Antibody Fv variants against a Pseudomonadota head-tail adaptor protein

Target, the head-tail adaptor protein: MSYTAQELNTKITLSRYTYEVDEIGQPIVTYVPYAEAFAKFEPLIGREFFASAQTTSEAQAKVTMRWRRDLDATDRLTARGQHWDIVSIQNIKNRNRELLIYVKRNPIADG

Starting Fv, heavy and light variable domains: VH: QVQLVQSGAEVKKPGASVKVSCKAFGYIFTYFSIHWVRQAPGQGLEWVGWIKPNNGIANYAQKFQGRVTMTRDTSISTAYMELSRLRSDDTAVYYCARYHPDTRALDIWGQGTMVTVSS VL: DIQMTQSPSSVSASVGDRVTIACRASESVGTLLNWYQQRPGKAPQLLIYAASNLQSGVPSRFSGSGSGTDFTLTINSLQPEDFATYYCQQNIFSIFTFGGGTKLEIK

The two are predicted to dock like this:
């Protein structure tokens, strides 16, 4: 999968959650933004949806962006006003040029 | 204390399935991914896949696609790995391990479950 | 997929020796490289994360170094309890690949 600069038109925010416990042992979990990038955001429809799915998970969109090493499958992706969980991260065709990220919507669960 | 406790050893025939459990203690189960890693006798470690307990999203190594299913039951803090259509080269110790996002490493390991597949 | 190559496959050393174990990735993993210790009959234990950081409770005689494709684990002043197999592991994009292991035998 490839893209042009014009196709990288969706701003995304990458966030990593931190886990700490307070003085009385209660967990404190926050998502901390660590990067912003422009990406091609494509909702999956029909057969592509099945082709991208893992055996226990389905993907609802694919995100194509410039390669970066720091992305982790536990990160939250925020795009188009919504939070997305990462299903898989793939290095497209040539090393270190493009990433293909399959995502699934995450209803906001932060309190 | 923080630990992962796995189900007991299994002996299976080729073609059968096995389901291994991994129960978490001493931490909030849904905050950390669970990875499965196997080790055939006398061999190295082989990654099988992971599951996110909070949402059930799982990802499998290509070698196991179509034969492995990872699930969890958050009400009892337990992860499961099921491997189907067993063959003799699936004989191994199967470990579950907790992935910690701060270290990006497997910081807590279960004791292992021996699965023996023999005809 | 990224291949991880460990060398040597085995090494014999005496108590008090300094031992160095190498791990090479087929492509750059930055500092996303972990080391695990597995004693005979036991589950692996995390030793080093992010190439050079000691996991809590790991003795200071262990150290890790490297970035990119070449990494080393060093044990200074080898102790009898260090008899084990050591594995490196990369986790770029949360896809885990282990090295083949290095078995450390005490003379």
């Amino acid at each position: 999968m490839s893209y042009t600069a014009q196709e990288l038109n969706t701003k995304i925010t990458l966030s990593r959650y931190t886990y700490e416990v307070d003085e009385i042992g209660q967990p404190i979990v926050t998502y901390v933004p660590y990067a912003e990038a422009f990406a091609k955001f494509e909702p999956l429809i029909g057969r592509e949806f099945f082709a991208s799915a893992q055996t226990t998970s389905e993907a609802q969109a694919k995100v194509t962006m410039r390669w970066r090493r720091d992305l982790d499958a536990t990160d939250r992706l925020t795009a188009r006003g919504q939070h997305w969980d990462i299903v898989s991260i793939q290095n497209i065709k040539n090393r270190n040029r493009e990433l293909l990220i399959y995502v699934k919507r995450n209803p906001i669960a932060d309190g | 204390q923080v630990q992962l406790v796995q189900s007991g050893a299994e002996v299976k025939k080729p073609g059968a399935s096995v389901k291994v459990s991994c129960k978490a203690f001493g931490y909030i189960f849904t905050y950390f991914s669970i990875h499965w890693v196997r080790q055939a006798p006398g061999q190295g470690l082989e990654w099988v896949g992971w599951i996110k307990p909070n949402n059930g999203i799982a990802n499998y190594a290509q070698k196991f696609q179509g034969r492995v299913t990872m699930t969890r039951d958050t009400s009892i803090s337990t992860a499961y790995m099921e491997l189907s259509r067993l063959r003799s080269d699936d004989t191994a110790v199967y470990y579950c391990a907790r992935y910690h996002p701060d270290t990006r490493a497997l910081d807590i390991w279960g004791q292992g479950t021996m699965v023996t597949v023999s005809s | 997929d990224i291949q991880m190559t460990q060398s040597p496959s085995s090494v014999s050393a005496s108590v008090g020796d300094r031992v160095t174990i190498a791990c090479r990735a087929s492509e750059s993993v930055g500092t996303l490289l972990n080391w695990y210790q597995q004693r005979p009959g036991k589950a692996p234990q995390l030793l080093i994360y992010a190439a050079s950081n000691l996991q809590s409770g790991v003795p200071s005689r262990f150290s890790g170094s490297g970035s990119g494709t070449d990494f080393t684990l060093t044990i200074n002043s080898l102790q009898p309890e260090d008899f084990a197999t050591y594995y490196c592991q990369q986790n770029i994009f949360s896809i885990f690949t282990f090295g083949g292991g290095t078995k450390l035998e005490i003379k």

The site combined strands and loops of the target. In the starting model, heavy I28, Y31, F32 and P101 lay against a strand surface made of target Y17, Y19, P27 and V29. The second heavy-chain binding loop, CDR-H2, met target A73 and the strand from D85 to V87. The target loop from W67 to T74 faced both chains: several light residues gathered around R69, while heavy Y99, heavy R104 and light S94 converged on D72.

Residues are numbered sequentially along each chain, not by an antibody scheme, and binder residues are labelled heavy or light. All structures were computer models, and all binding effects were predicted from them rather than measured. Each trial added mutations to the incumbent, the best design up to that point, and was compared with it.

In trial 1, the heavy W50L + heavy I57Y variant showed greatly reduced predicted binding. Heavy W50 had rested on target A73, and heavy I57 on target S57, V87 and K104. The variant could not be placed reliably, so there were no new contacts to read. Leucine may have covered the alanine less well than the broad indole did, or tyrosine may have crowded the strand, but the pair did not separate these possibilities. The starting design remained the incumbent.

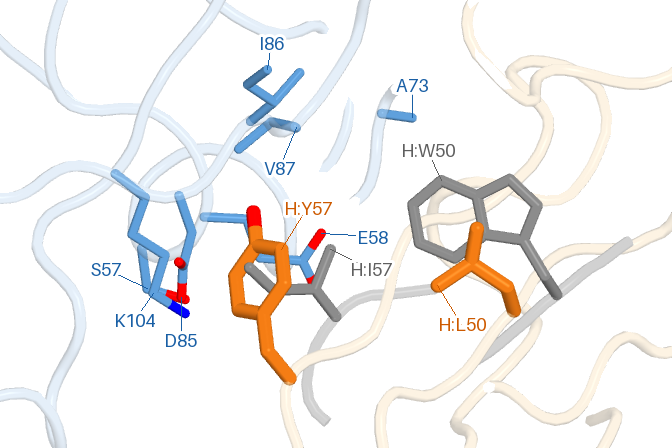
Heavy W50L + heavy I57Y near target S57, A73, V87 and K104, with old side chains gray, new ones orange and target residues blue. Each close-up shows one of several predicted models, with close polar atoms joined by dashes; the text follows the consensus of the predictions, so the two can differ.

Trial 2, heavy I57Q + heavy R104N, was a large predicted regression from the incumbent. Heavy R104 had formed a salt bridge with target D72 and hydrogen bonds to the backbone of D70 and L71, despite lying near the like charge of target R16. Asparagine lacks that reach and charge, and glutamine put a polar group where heavy I57 had met target V87. Either could explain why no dependable complex emerged, and both were dropped.

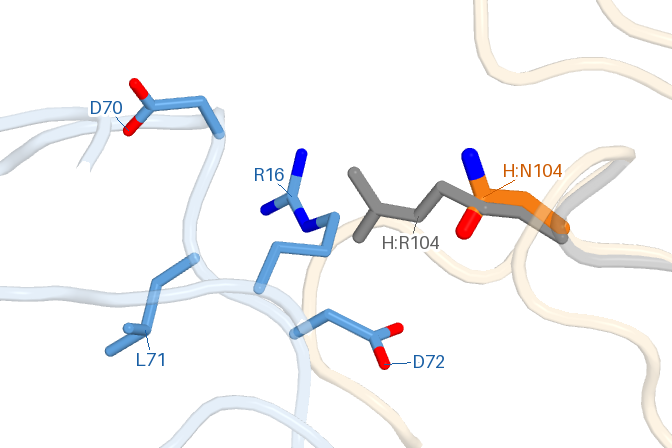
Heavy R104N, laid onto the earlier design's pose, with target R16, D70, L71 and D72.

In trial 3, the light G30S form was predicted to perform on a par with the incumbent. Glycine had only grazed target R69, whereas serine lay against it. That arginine already had several light-chain neighbours, so another small contact probably added little. Glycine stayed.

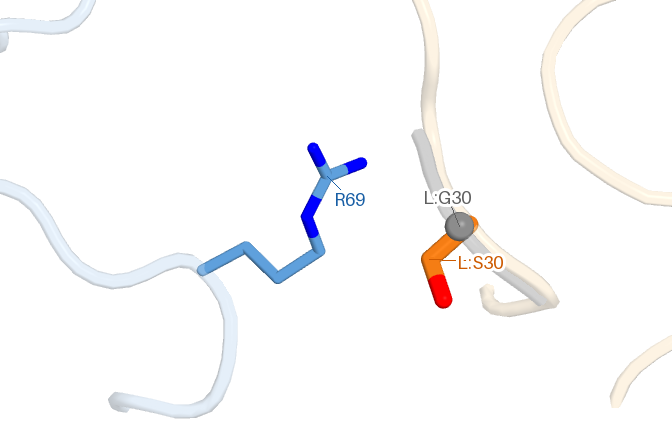
Light G30S beside target R69.

Trial 4, light V29L + light F93N, was classed as enhancing predicted affinity. Light F93 had lain among target W67, R68, R69, I89 and L99. Asparagine kept the I89 contact and made hydrogen bonds to W67 and the backbone of R68 and L71, while heavy R104 lost its own bond to that L71 backbone. Light residue 29 only brushed target R69 before and after. The contacts suggested that an amide satisfied polar groups a phenyl ring could not, although neither mutation was tested alone. Both entered the new incumbent.

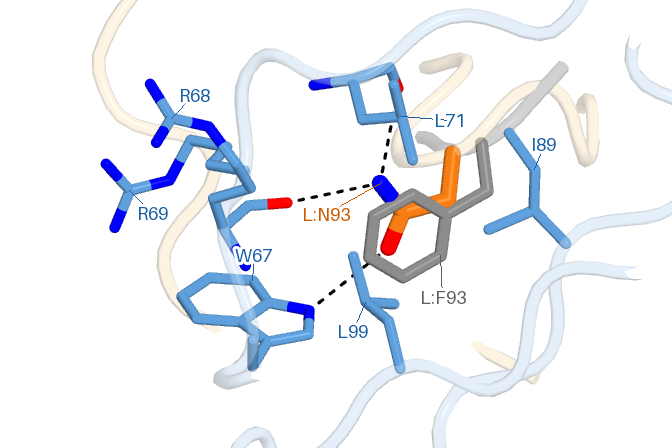
Light F93N among target W67, R68, R69, L71, I89 and L99.

The verdict on trial 5, heavy D102Y, was essentially unchanged predicted binding. Aspartate had skimmed target Y17, T18 and Y19, and tyrosine found no lasting contact. The position seemed to contribute little in this design, whether charged or aromatic, and aspartate was retained.

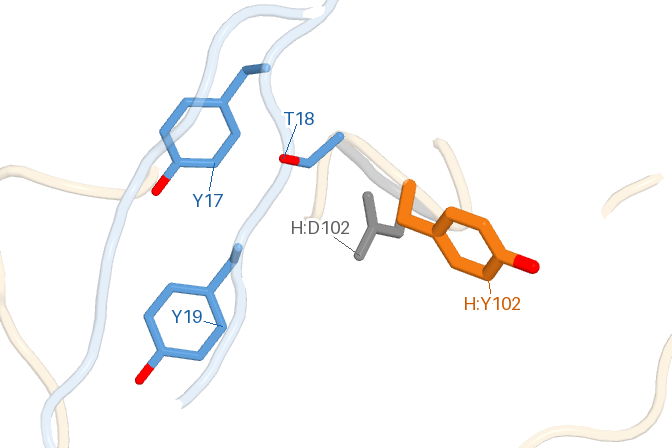
Heavy D102Y near target Y17, T18 and Y19.

In trial 6, the light N93G variant showed reduced binding in the prediction. Removing the amide removed the hydrogen bonds to target W67, R68 and L71, leaving faint contact with A73 and I89. Neighbouring light S94 also lost its hold on target D72 and A73 and bonded to the backbone of I89 instead. The side chain at light 93 therefore appeared both to engage the target and to keep its neighbour in register. The incumbent stood.

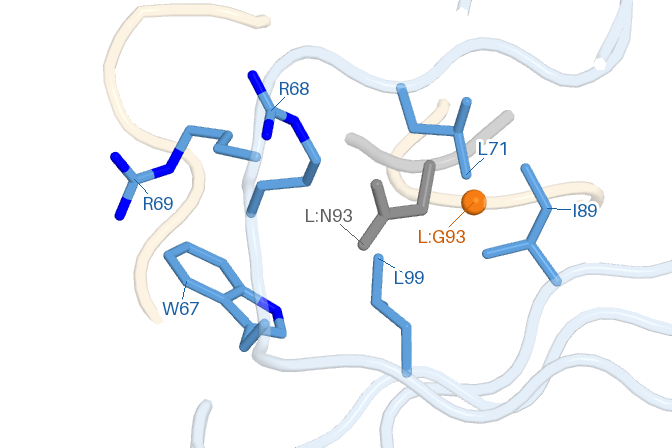
Light N93G with target W67, R68, L71 and I89.

Trial 7, light S94L, was a steep computed regression. Serine had hydrogen-bonded to target D72 and the backbone of A73 while sitting close against that alanine. With leucine, the model gave no trustworthy arrangement of the complex. This single mutation implied a tight polar site, where a larger hydrocarbon would lose the hydroxyl's bonds and might crowd the target loop. It was rejected.

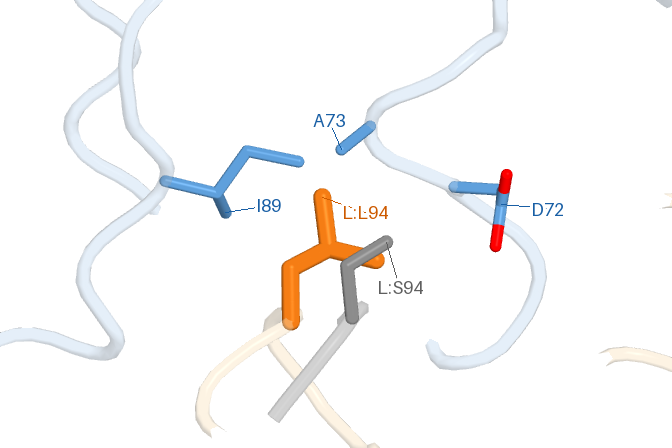
Light S94L near target D72, A73 and I89.

In trial 8, the heavy K52Q + light G30W form was predicted to perform far worse than the incumbent. Heavy K52 had bridged the backbones of target A73 and I86, but glutamine reached only A73. The tryptophan settled on target R69, while light L32 and I92 lost their contacts with it. A new backbone hydrogen bond from heavy A58 to target S57 did not compensate. The broken bridge, the displaced packing or both may have caused the loss, and neither mutation was kept.

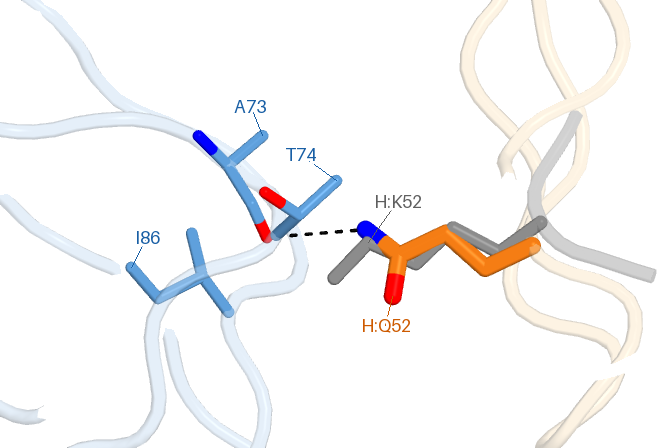
Heavy K52Q with target A73, T74 and I86.

Trial 9, heavy R104S + light S94L, was classed as strongly reducing predicted affinity. It removed both the arginine's salt bridge and the serine's hydrogen bond to target D72, and no credible binding geometry remained. Since light S94L had been very damaging alone, the result said little about heavy R104S. The incumbent was unchanged.

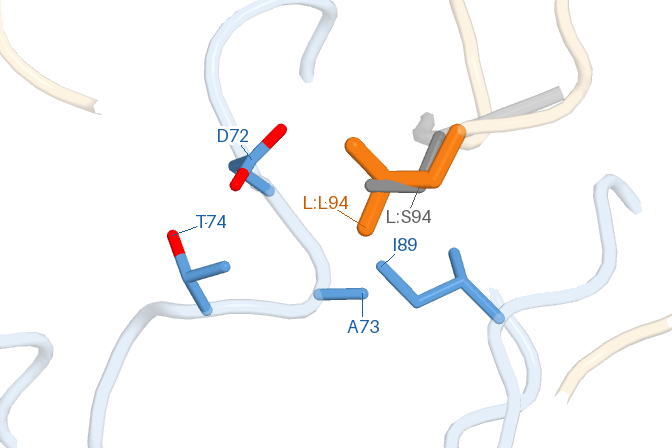
Light S94L, laid onto the earlier design's pose, with target D72, A73, T74 and I89.

The verdict on trial 10, heavy I57H + light G30Y, was much weaker predicted binding. Heavy I57 had leaned on target V87 and K104, and light G30 had been at the fringe of R69. The variant's placement was too uncertain to assign contacts. Both mutations introduced rings that might have been hard to accommodate, as in trials 1 and 8, but those had also been paired changes. Both were discarded.

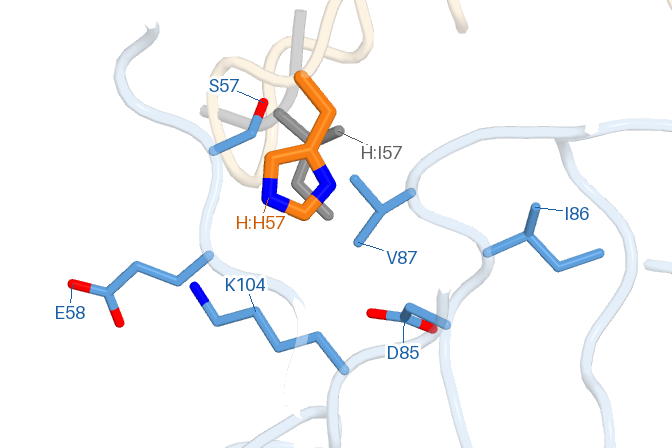
Heavy I57H near target S57, D85, V87 and K104.

In trial 11, the light N93G + light S94G variant showed sharply reduced modelled binding. The hydrogen bonds from these positions to target W67, R68, L71, D72 and A73 disappeared, leaving glancing contacts, although heavy Y60 newly touched target T56. The loss exceeded that from light N93G alone, consistent with a role for the serine and perhaps with excess flexibility from adjacent glycines. Neither was carried forward.

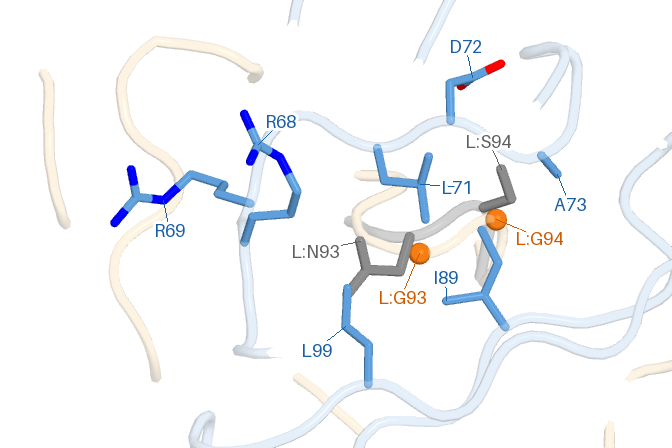
Light N93G + light S94G with target R68, L71, D72, A73 and I89.

Trial 12, heavy I57T + heavy N59D, brought no appreciable predicted change from the incumbent. Threonine kept the contact with target V87 but not K104, and aspartate gave up the hydrogen bond from heavy N59 to the target V87 backbone. Those lost contacts seemed dispensable in this pairing. Threonine branches at the beta carbon as isoleucine does, which may have preserved the fit against valine. The incumbent stayed in place.

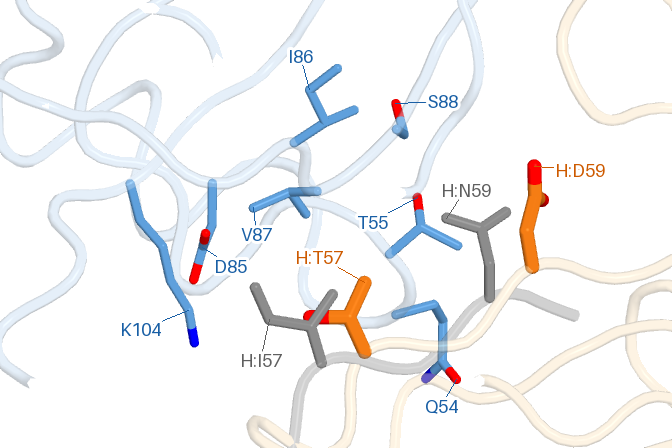
Heavy I57T + heavy N59D near target T55, V87, S88 and K104.

In trial 13, the heavy S33I form was predicted to perform better than the incumbent. Serine had scarcely reached target T74, whereas isoleucine packed against it. CDR-H3 gained contacts too: heavy P101 with target T74, heavy H100 with target Y19, and a hydrogen bond from heavy D102 to the Y19 backbone. The larger nonpolar side chain plausibly filled a gap beside the threonine and helped seat the adjacent binding loop. This variant became the incumbent.

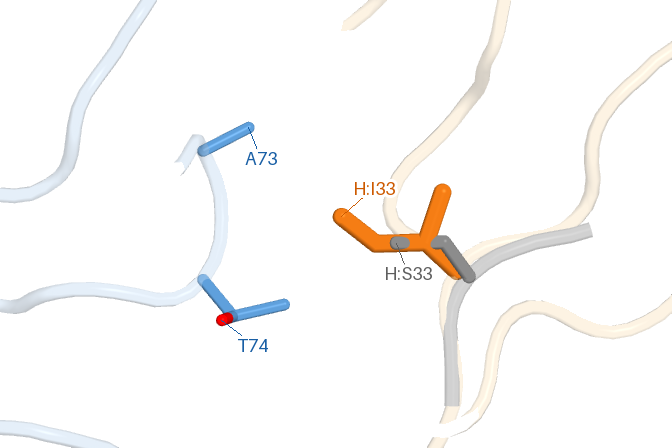
Heavy S33I beside target A73 and T74.

Trial 14, heavy A58V, was classed as reducing predicted affinity. Alanine had lightly touched target T56 and S57, and valine made only marginal contact with V87. Heavy N59 lost its bond to the target V87 backbone, and heavy H100 and D102 lost their contacts with target Y19. Losses so far apart suggested that the added bulk shifted how the Fv sat. Alanine was kept.

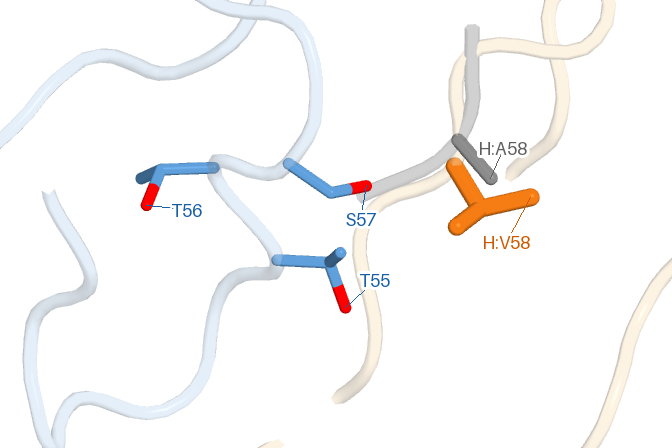
Heavy A58V near target T55, T56 and S57.

In trial 15, the heavy D102N + light N93H variant showed improved predicted binding. Heavy N102 preserved the hydrogen bond to the target Y19 backbone and also lay against that residue, perhaps because a neutral amide suits an aromatic neighbour better than a carboxylate. Light H93 retained the bond to the target R68 backbone, gave up those to W67, R69 and L71, and nestled among W67, L71, I89 and L99. Histidine seemed to combine ring packing with hydrogen bonding. The gain could not be assigned to either mutation, and both joined the incumbent.

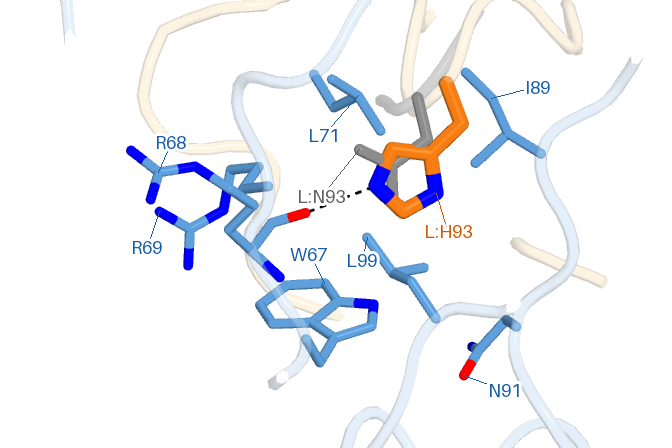
Light N93H among target W67, R68, L71, I89 and L99.

Trial 16, heavy N102V, was a predicted regression. The hydrogen bond and packing at target Y19 gave way to slight contact with T18 and Y19, as might be expected from a side chain with no polar group. Tyrosine had been tolerated here in trial 5, but the bond to Y19 had not yet formed, so there was probably less to lose. Asparagine remained.

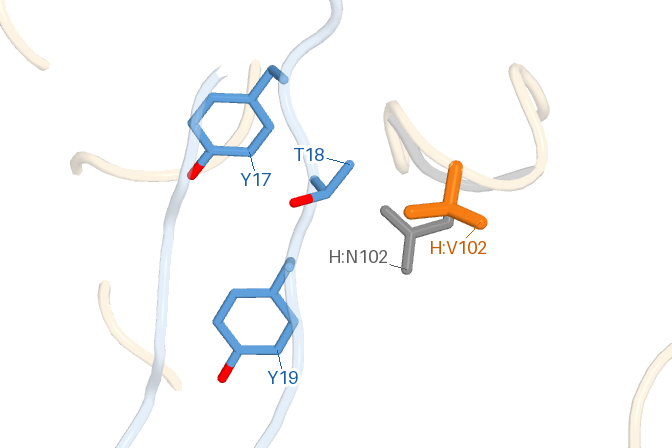
Heavy N102V near target Y17, T18 and Y19.

In trial 17, the heavy Y99S form was computed to perform far worse than the incumbent. Tyrosine had hydrogen-bonded to target D72 and pressed against D72 and T74, and without it no well-defined complex was obtained. Serine also has a hydroxyl, but presumably could neither carry it far enough nor fill the ring's space. The mutation was dropped.

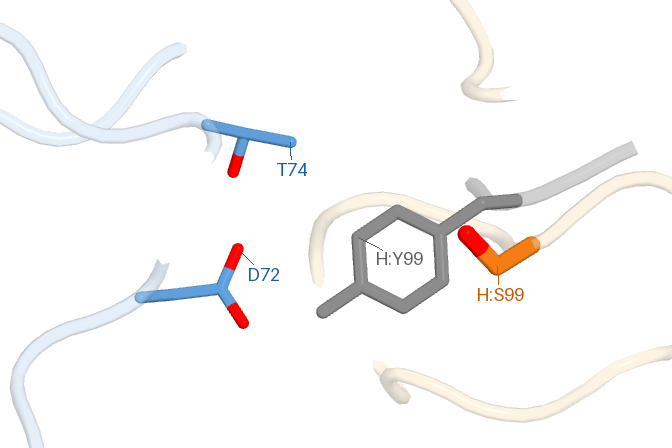
Heavy Y99S with target D72 and T74.

The verdict on trial 18, heavy T30L + heavy I57E, was greatly reduced predicted binding. Heavy T30 had made no persistent contact, heavy I57 had rested on target V87, and the variant could not be positioned with confidence. A carboxylate beside that valine and near target D85 was a plausible cause, though an effect of leucine on the shape of CDR-H1 could not be excluded. Neither mutation was adopted.

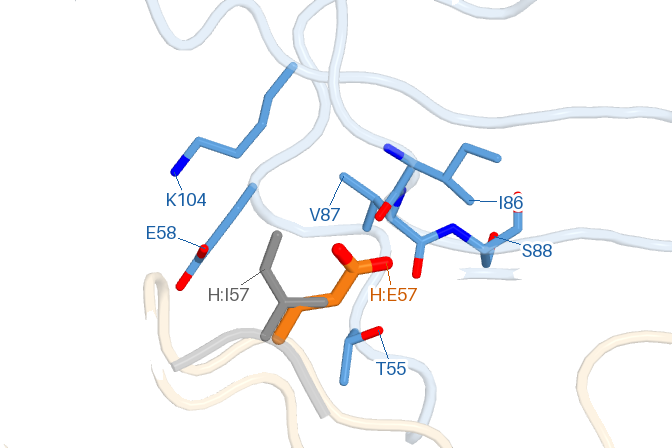
Heavy I57E, laid onto the earlier design's pose, with target T55, E58, V87 and K104.

The best design overall came from trial 15 and carried heavy S33I + heavy D102N + light V29L + light F93H. Its predicted binding was far better than that of the start, and its interface was modelled with confidence.

Final Fv: VH: QVQLVQSGAEVKKPGASVKVSCKAFGYIFTYFIIHWVRQAPGQGLEWVGWIKPNNGIANYAQKFQGRVTMTRDTSISTAYMELSRLRSDDTAVYYCARYHPNTRALDIWGQGTMVTVSS VL: DIQMTQSPSSVSASVGDRVTIACRASESLGTLLNWYQQRPGKAPQLLIYAASNLQSGVPSRFSGSGSGTDFTLTINSLQPEDFATYYCQQNIHSIFTFGGGTKLEIK

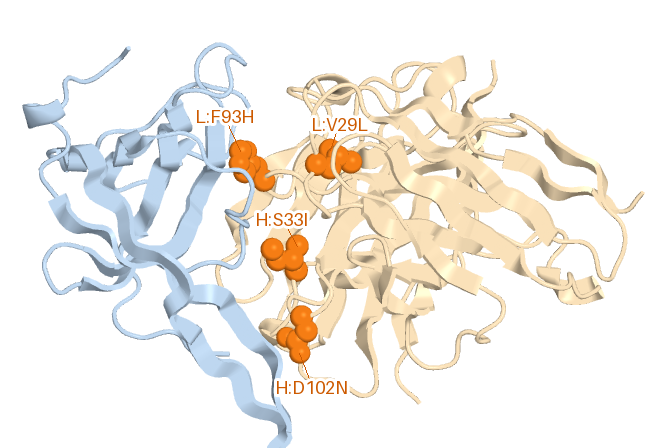
The whole final complex, with the target pale blue, the binder pale orange and side chains that differ from the start as orange spheres.

The predictions favoured, above all, a binder that surrounded target D72 and bonded to the nearby backbone. That meant a long aromatic with a hydroxyl at heavy 99 and a small hydrogen-bonding serine at light 94, each supported by a single mutation. Long, positively charged side chains at heavy 104, for the D72 salt bridge, and heavy 52, for the bridge between target A73 and I86, also looked worth keeping, as did heavy W50, although these were changed only in pairs.

Around that centre, the predictions favoured a branched nonpolar residue at heavy 33 against target T74 and an amide at heavy 102 against target Y19. At light 93, the better designs had histidine or asparagine, able to bond to the target backbone while contacting the pocket lined by W67 and I89. Heavy I28, Y31 and F32 covered the target Y19 and P27 surface, and light S28, L32 and I92 met target R69, but none of these was varied.

The models argued against glycine at light 93, alone or together with light 94, and against leucine at light 94, a short side chain at heavy 99, and valine at heavy 58 or 102. With less certainty, because the evidence came largely from pairs, they favoured a small residue at light 30 and a compact, beta-branched one at heavy 57, avoiding rings at either position and long polar or acidic side chains against target V87.